# Shaping a nanobody against LURP-one-related 7

This site on Arabidopsis thaliana Protein LURP-one-related 7 mixes greasy leucines and phenylalanines with positively charged lysines and arginines. A binder must cover the former without stranding the latter away from water. All structures and binding effects here are computational judgments of a predicted interface, not measurements.

Target: MADSETPYHPDPEDLRRIPVDLFASKKLPGLSSGDLGFADSSEHLVFILRKSSSSLKSLLDSSGVPLFSISRLHNGVWELHKGDVEKRKDLVLTVKRTSKRFSKTESEVSFAGESSENLVIKGVPFQKSCTIYSQDSIVAQTSLMYKLRQIYVGRSKFRLTIFPGSIDHSLVVAMVAIFLQG

Starting nanobody: ELQLVESGGGLVQAGGSLTVSCAASGFTFDDYAMGWSRQAPGKERELVAGITSGGSTYYADTVKGRFTISRDNAKNTLYLQMNSLKPEDTAMYYCAADQYWGEYSDFDYWGQGTQVTVSG

The two are predicted to dock like this:
């Protein structure tokens, strides 16, 4: 039998792609007051986080179309559903804190569906520190932009680097948004 | 309008304890990250402690193990319990709030501050 069963065989296109940076800011061209924007390196909006109602937030695309709704349950578990907060239906994933030691937090992401592996998020939410792991691989990581703060944006900013992989960028942004709030 | 009013500052002996409070109004308190920053004369403002809307806490290395941040969402009040106070803790202490996440000097809203003076 040919050795066709490799334990890991990454998609060649994923291996050849470079990481994508998104820049989170409260002040960006085209961003409404009260929203948090995620922009590319040219400051074009890619995603928008908006408070929809008490305890609910929406992740929107650059045109303002709702992609996901984010809610926190009473037991501290976070849920991500497809669609608008008013019309949310399909559960996509949950995020649950699994460890808290001093300021450091670990959370587990569980996808709805049978074939998805759980992810682990580690960091310090208050300081916008977040790294998302798929087993031993880094899916995404935040970094602070202290040196560039005075140049372009008067408010705190962070960079989200999304490494090549199979996880949709909108899901990565949603997971980061959940982890940094909880 | 959104208001943050600190209280509870005062003079205390080194080694003593003090609790400062921050009364918040004009917004949905539960949804905000909150923090305490301090500024001593001639020094830069320093984030002392923070707490997210989800309850995750942060402490500066200089206060870890001595200070405790907490929030009472039913009373719209933020607290900072300060134990084992040292003269270097002397500063104006400011309450701060941010809708999404906290960060050192980048909170959206700030109180007027309450003075804490540690003698001895």
């Amino acid at each position: 039998m040919a050795d066709s069963e490799t334990p890991y065989h990454p998609d060649p296109e994923d291996l050849r792609r470079i990481p994508v940076d998104l820049f989170a800011s409260k002040k960006l061209p085209g961003l409404s007051s009260g929203d948090l924007g995620f922009a590319d390196s040219s400051e074009h909006l890619v995603f928008i986080l908006r408070k929809s109602s008490s305890s609910l937030k929406s992740l929107l695309d650059s045109s303002g179309v709702p992609l996901f709704s984010i809610s926190r349950l009473h037991n501290g578990v976070w849920e991500l559903h497809k669609g608008d907060v008013e019309k949310r239906k399909d559960l996509v994933l949950t995020v649950k804190r699994t460890s808290k030691r001093f300021s450091k937090t670990e959370s587990e992401v569980s996808f709805a569906g049978e074939s998805s592996e759980n992810l682990v998020i580690k960091g310090v939410p208050f300081q916008k520190s977040c790294t998302i792991y798929s087993q031993d691989s880094i899916v995404a990581q935040t970094s602070l932009m202290y040196k560039l703060r005075q140049i372009y944006v008067g408010r705190s900013k962070f960079r989200l680097t999304i490494f090549p992989g199979s996880i949709d960028h909108s899901l990565v942004v949603a997971m980061v948004a959940i982890f940094l709030q909880g | 309008e959104l208001q943050l009013v600190e209280s509870g500052g005062g003079l205390v002996q080194a080694g003593g304890s003090l609790t400062v409070s921050c009364a918040a109004s004009g917004f949905t308190f539960d949804d905000y990250a909150m923090g305490w920053s301090r500024q001593a004369p001639g020094k830069e403002r320093e984030l002392v402690a923070g707490i997210t809307s989800g309850g995750s806490t942060y402490y500066a290395d200089t206060v870890k193990g001595r200070f405790t941040i907490s929030r009472d969402n039913a009373k719209n009040t933020l607290y900072l319990q300060m134990n084992s106070l040292k003269p270097e803790d002397t500063a104006m202490y400011y309450c701060a709030a941010d809708q999404y996440w906290g960060e050192y000097s980048d909170f959206d809203y700030w109180g007027q501050g309450t003075q804490v003076t540690v003698s001895g």

Numbering runs sequentially along each chain, not by an antibody scheme. Each round edits the reference, the best nanobody so far.

## Round 1: Asp98 to Glu, Gln99 to Asp, Tyr100 to Leu

In the binder's CDR3 loop, Asp98 pairs with target Lys26, Gln99 touches target Lys51, and Tyr100 lies against target Leu36, Leu49 and Lys57. Which way does predicted affinity move?

Result: Hardly anywhere, so the reference stays. The binder shifts: Glu98 pairs with target Lys128 and Leu100 meets target Gln181. New contacts may offset those lost.

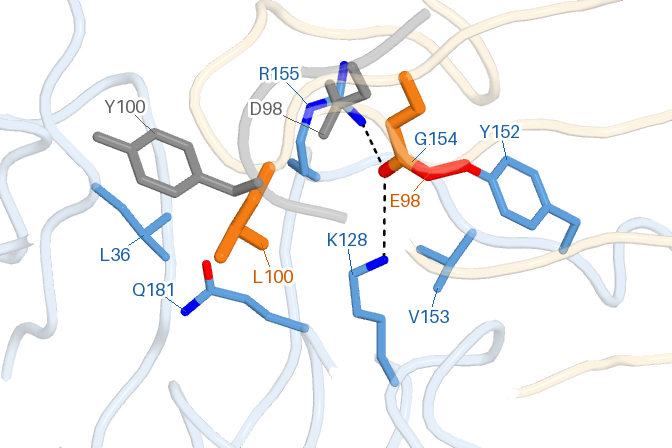
Tyr100 to Leu and Asp98 to Glu near target Lys128 and Gln181, with old side chains gray, new ones orange and target residues blue. Here and below, any dashes link polar atoms that lie close in one sampled model; some don't hold up in repeat predictions, and the text doesn't count them.

## Round 2: Trp101 to Phe, Tyr104 to Trp

In CDR3, Trp101 sits among target Leu36, Lys128, Phe158 and Leu180, while Tyr104 grazes target Tyr146. Do the edits weaken or strengthen predicted binding?

Result: They strengthen it, and both are kept. Phe101 retains those neighbours and adds target Ala177 and Gln181, while Trp104 finds no lasting partner. The smaller ring at 101 may fit this hydrophobic patch better, though the edits are not separated here.

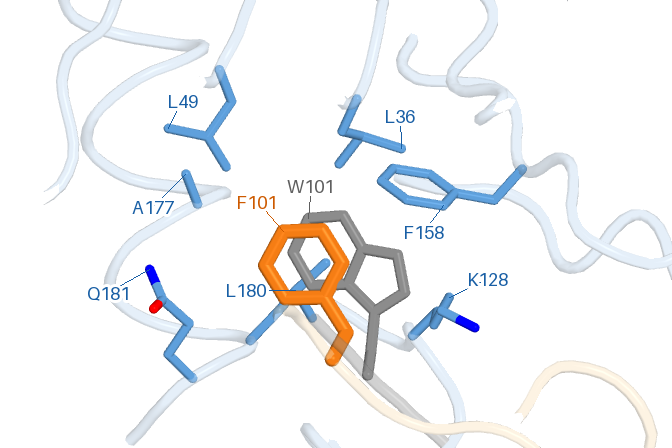
Trp101 to Phe among target Leu36, Phe158, Ala177 and Leu180.

## Round 3: Ala97 to Thr, Gln99 to Glu, Glu103 to Ser

In CDR3, Ala97 has no stable contact, Gln99 hydrogen-bonds to target Gly34's backbone, and Glu103 forms a salt bridge with target Lys128. Does predicted binding rise?

Result: No, it falls sharply, and the edits are dropped. Thr97 stays out of contact, Glu99 rests on target Lys51, and Ser103 hydrogen-bonds to target Lys128. Losing the salt bridge and backbone bond may both contribute.

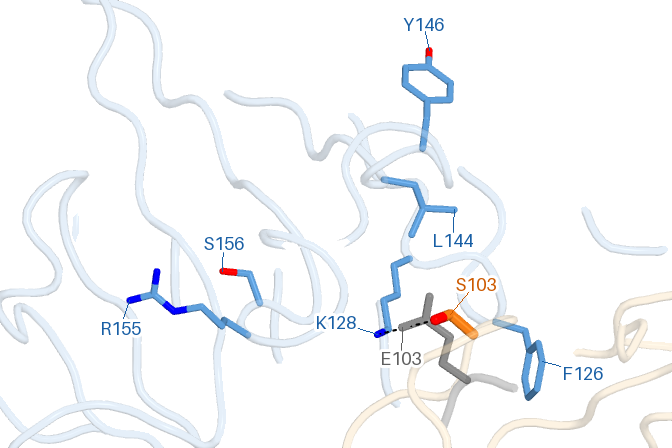
Glu103 to Ser near target Lys128.

## Round 4: Ala97 to Lys, Gln99 to Glu, Asp106 to Ser

Ala97 and Gln99 start as before, and CDR3's Asp106 only brushes target Lys26 and Lys128. Where does computed affinity go?

Result: Far downward, so the reference stands. No reliable pose emerges, so contacts cannot explain the loss. This round and the last both enlarge residue 97 and introduce Glu99, making either suspect.

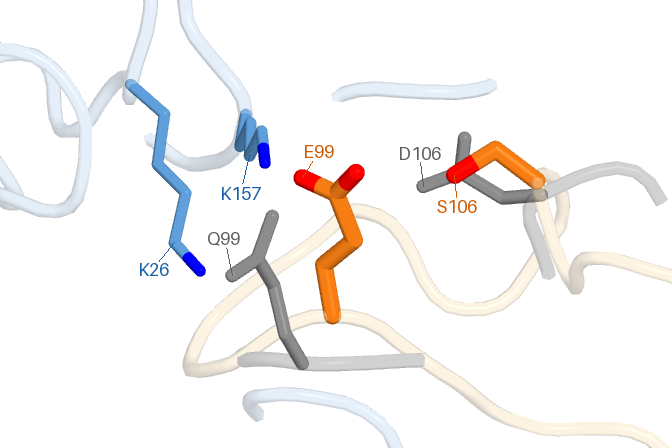
Gln99 to Glu and Asp106 to Ser near target Lys26 and Lys157, with the old binder overlaid on the new pose.

## Round 5: Asp31 to Tyr

Asp31, in CDR1, pairs with target Lys51 and touches target Ser55. Is modelled binding weaker or stronger with tyrosine?

Result: Stronger, and Tyr31 is kept. It lies against target Ser54, Ser55 and Arg72, while binder Tyr32 gains a hydrogen bond to target Lys51. Broader packing plausibly outweighs the lost salt bridge in this setting.

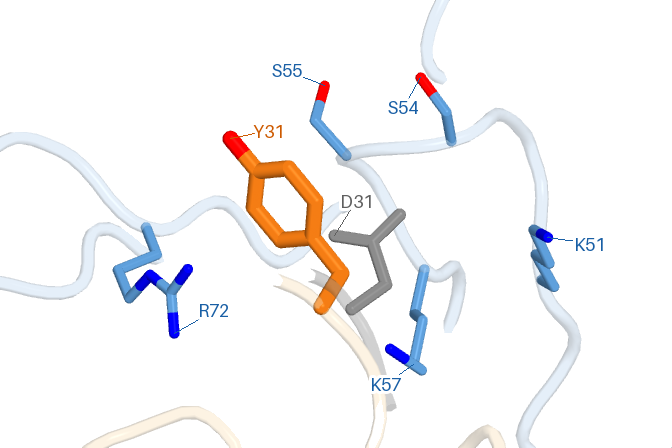
Asp31 to Tyr near target Lys51, Ser54, Ser55 and Arg72.

## Round 6: Ser53 to Glu, Tyr100 to Trp

Ser53, in CDR2, hydrogen-bonds to target Arg72 and Gln181. Tyr100 covers target Leu36 and Leu49 and bonds to nearby backbone. Does computed affinity climb?

Result: Yes, and both edits carry forward. Glu53 forms salt bridges with target Lys57 and Arg72. Trp100 still covers the leucines and also presses against target Arg50 and Lys51. Charge pairing and a broader ring could each help.

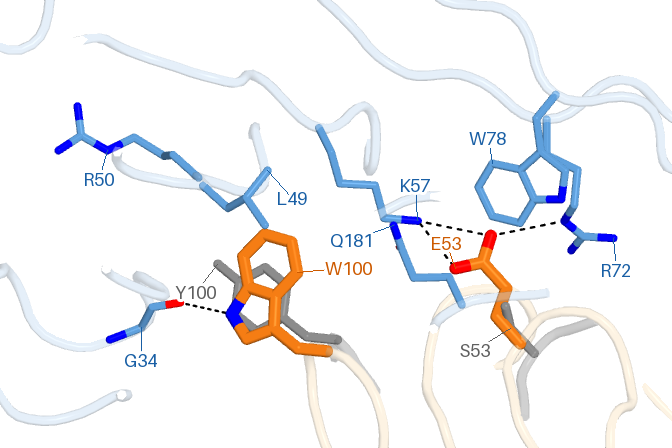
Tyr100 to Trp and Ser53 to Glu near target Leu49, Lys57 and Arg72.

## Round 7: Tyr31 to Thr, Trp100 to Leu

Tyr31 touches target Ser55, while Trp100 spans target Leu36, Leu49, Arg50, Lys51 and Lys57. In which direction does predicted affinity move?

Result: Downward, and neither edit is kept. Thr31 hydrogen-bonds to target Lys51 and Ser54. Leu100 reaches the target's leucines but not its Arg50 or Lys51. Reduced coverage may matter, although Leu100 is tolerated in round 1's shifted pose.

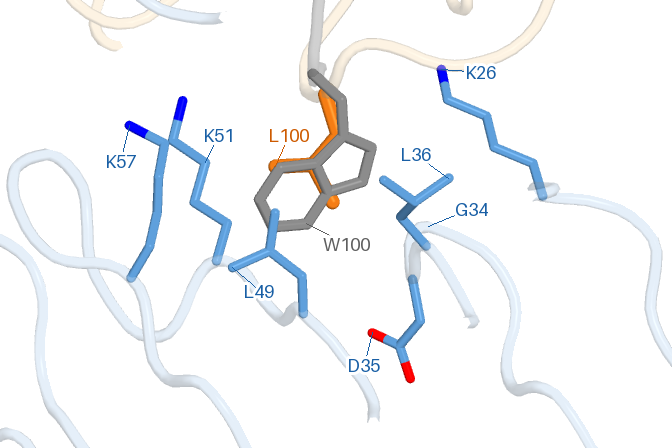
Trp100 to Leu near target Leu36, Leu49 and Lys51.

## Round 8: Glu44 to Gln, Glu53 to Ser

Framework Glu44 has no regular target partner, whereas Glu53 pairs with target Lys57 and Arg72. Does removing these charges weaken or strengthen modelled binding?

Result: It weakens it, so both glutamates stay. Gln44 makes no lasting contact, and binder Ser53 hydrogen-bonds to target Arg72. The missing salt bridges are the likelier cause, though the edits are not tested apart.

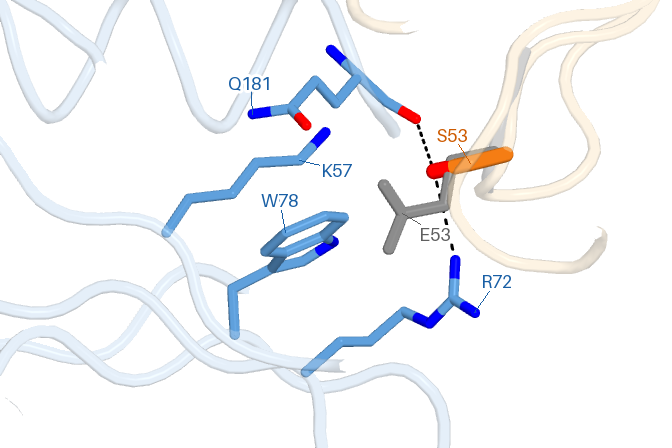
Glu53 to Ser near target Lys57 and Arg72.

## Round 9: Tyr31 to Asp, Trp104 to Leu

Tyr31 rests on target Ser55, and Trp104 now leans on target Gln127. Is binding expected to rise?

Result: No, it stays about level, and the reference holds. Asp31 pairs with target Lys57 as binder Glu53 loses that partner, perhaps an even trade. Leu104 only skims target Phe126 and Gln127.

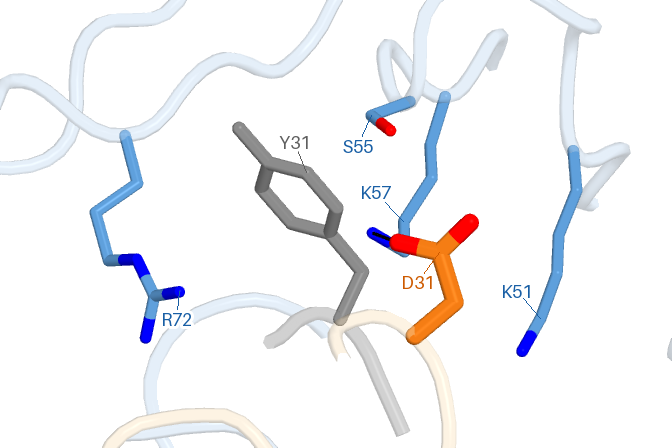
Tyr31 to Asp near target Lys51, Ser55 and Lys57.

## Round 10: Trp104 to Tyr

This edit alone replaces the CDR3 ring lying on target Gln127. Which way does computed affinity go?

Result: Slightly upward, and Tyr104 is kept. It settles against target Tyr146, possibly a better partner for an aromatic ring. This hints that Phe101 drives round 2's gain, though the surrounding design differs.

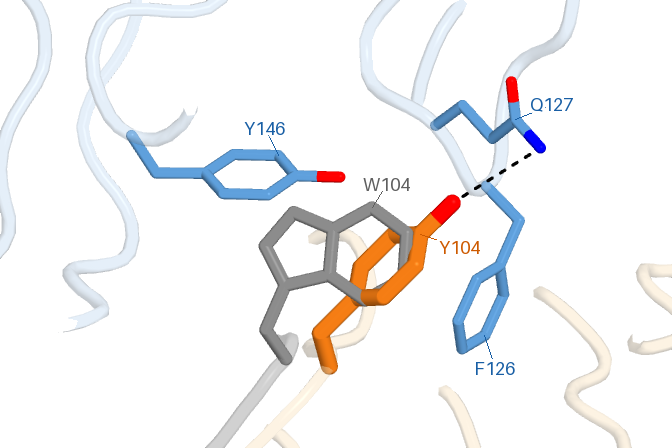
Trp104 to Tyr near target Gln127 and Tyr146.

## Round 11: Gly50 to Phe, Glu103 to Tyr

Gly50, in CDR2, scarcely reaches target Phe126, and Glu103 now pairs with target Lys26. Do the added rings weaken or strengthen predicted binding?

Result: They weaken it greatly and are dropped. Phe50 meets target Phe126, and Tyr103 meets target Gln127, Lys128 and Leu144. However, the pose shifts, and binder Thr52 comes off target Pro125 and Phe126. Crowding, the lost salt bridge or both may be responsible.

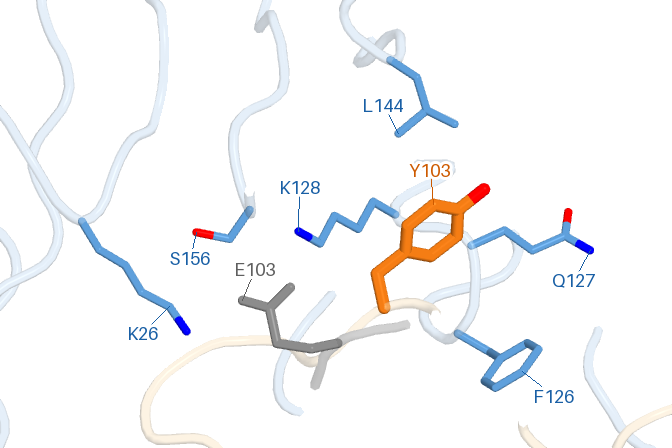
Glu103 to Tyr near target Lys26, Gln127, Lys128 and Leu144.

## Round 12: Tyr31 to Asp

Tyr31 touches target Ser55, and its backbone bonds to target Lys51. Does modelled binding rise with aspartate alone?

Result: No, it is roughly flat, so Tyr31 stays. Asp31 keeps both contacts and pairs with target Lys57, while binder Glu53 loses its bridge to target Arg72. Tyrosine's earlier advantage apparently depends on its surroundings, which now include binder Glu53 and Trp100.

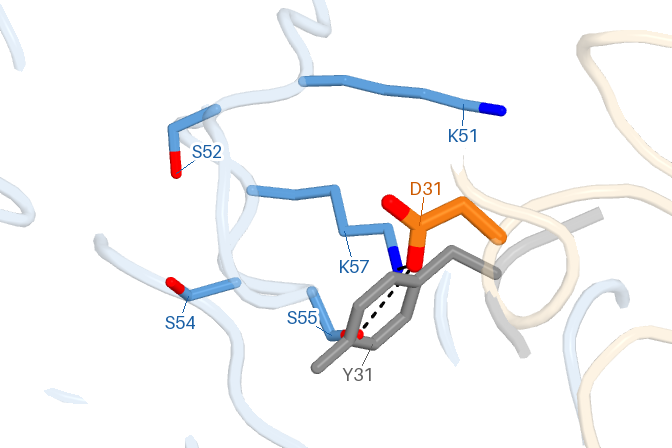
Tyr31 to Asp beside target Lys51, Ser55 and Lys57.

## Round 13: Tyr31 to Asp, Tyr104 to Leu, Ser105 to Tyr

Tyr31 meets target Ser55, Tyr104 meets target Tyr146, and CDR3's Ser105 has no consistent contact. Where does predicted affinity move?

Result: Slightly downward, leaving the reference in place. Asp31 keeps the same partners and Tyr105 reaches target Arg149, but Leu104 loses touch with the target. That lost aromatic contact may explain the dip.

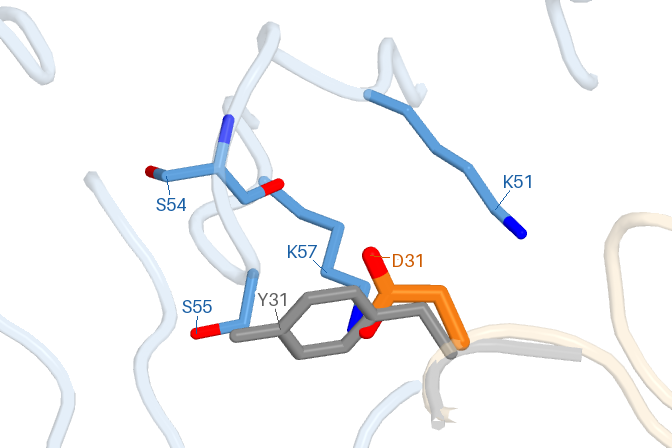
Tyr31 to Asp near target Lys51, Ser54 and Ser55.

## Round 14: Ser105 to Leu

A hydrophobic side chain replaces a serine with no settled target partner. Is computed binding weaker or stronger?

Result: Neither; it is about steady, and Ser105 stays. Leu105 only grazes target Gly154, probably burying too little surface to matter.

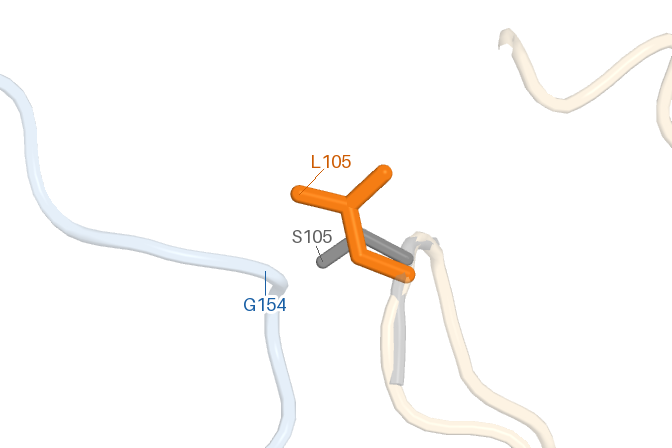
Ser105 to Leu near target Gly154.

## What this target wants

The best design is round 10's, predicted to bind far better than the start. It carries Asp31 to Tyr, Ser53 to Glu, Tyr100 to Trp and Trp101 to Phe.

Final nanobody: ELQLVESGGGLVQAGGSLTVSCAASGFTFDYYAMGWSRQAPGKERELVAGITEGGSTYYADTVKGRFTISRDNAKNTLYLQMNSLKPEDTAMYYCAADQWFGEYSDFDYWGQGTQVTVSG

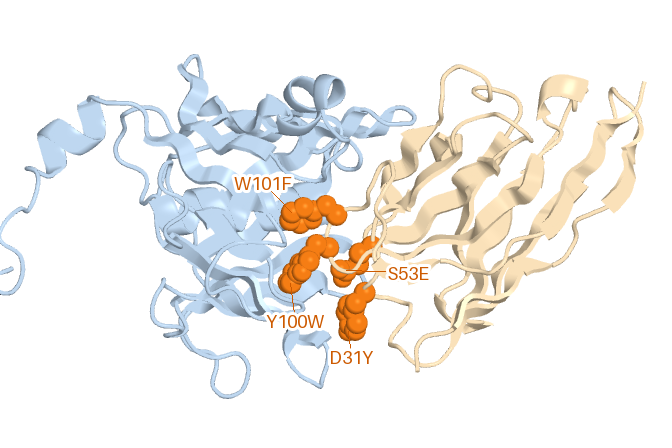
The final complex, with the target pale blue, the binder pale orange and side chains that differ from the start as orange spheres.

The predictions favor an aromatic CDR3 core: Trp100 across target Leu36 and Leu49, Phe101 against target Phe158, Ala177 and Leu180, and, more mildly, Tyr104 on target Tyr146. Around it they favor well-placed acids, with Glu53 facing target Lys57 and Arg72, and Asp98, Glu103 and Asp108 facing target Lys26. Binder Leu47, Thr52 and Tyr58 cover target Phe126.

In the final setting, binder position 31 accepts Tyr or Asp, and 105 accepts Ser or Leu. The predictions disfavor a larger residue at 97 combined with Glu99, bulk at 50, and removing the acid at 53 or 103, although each warning comes from edits made together.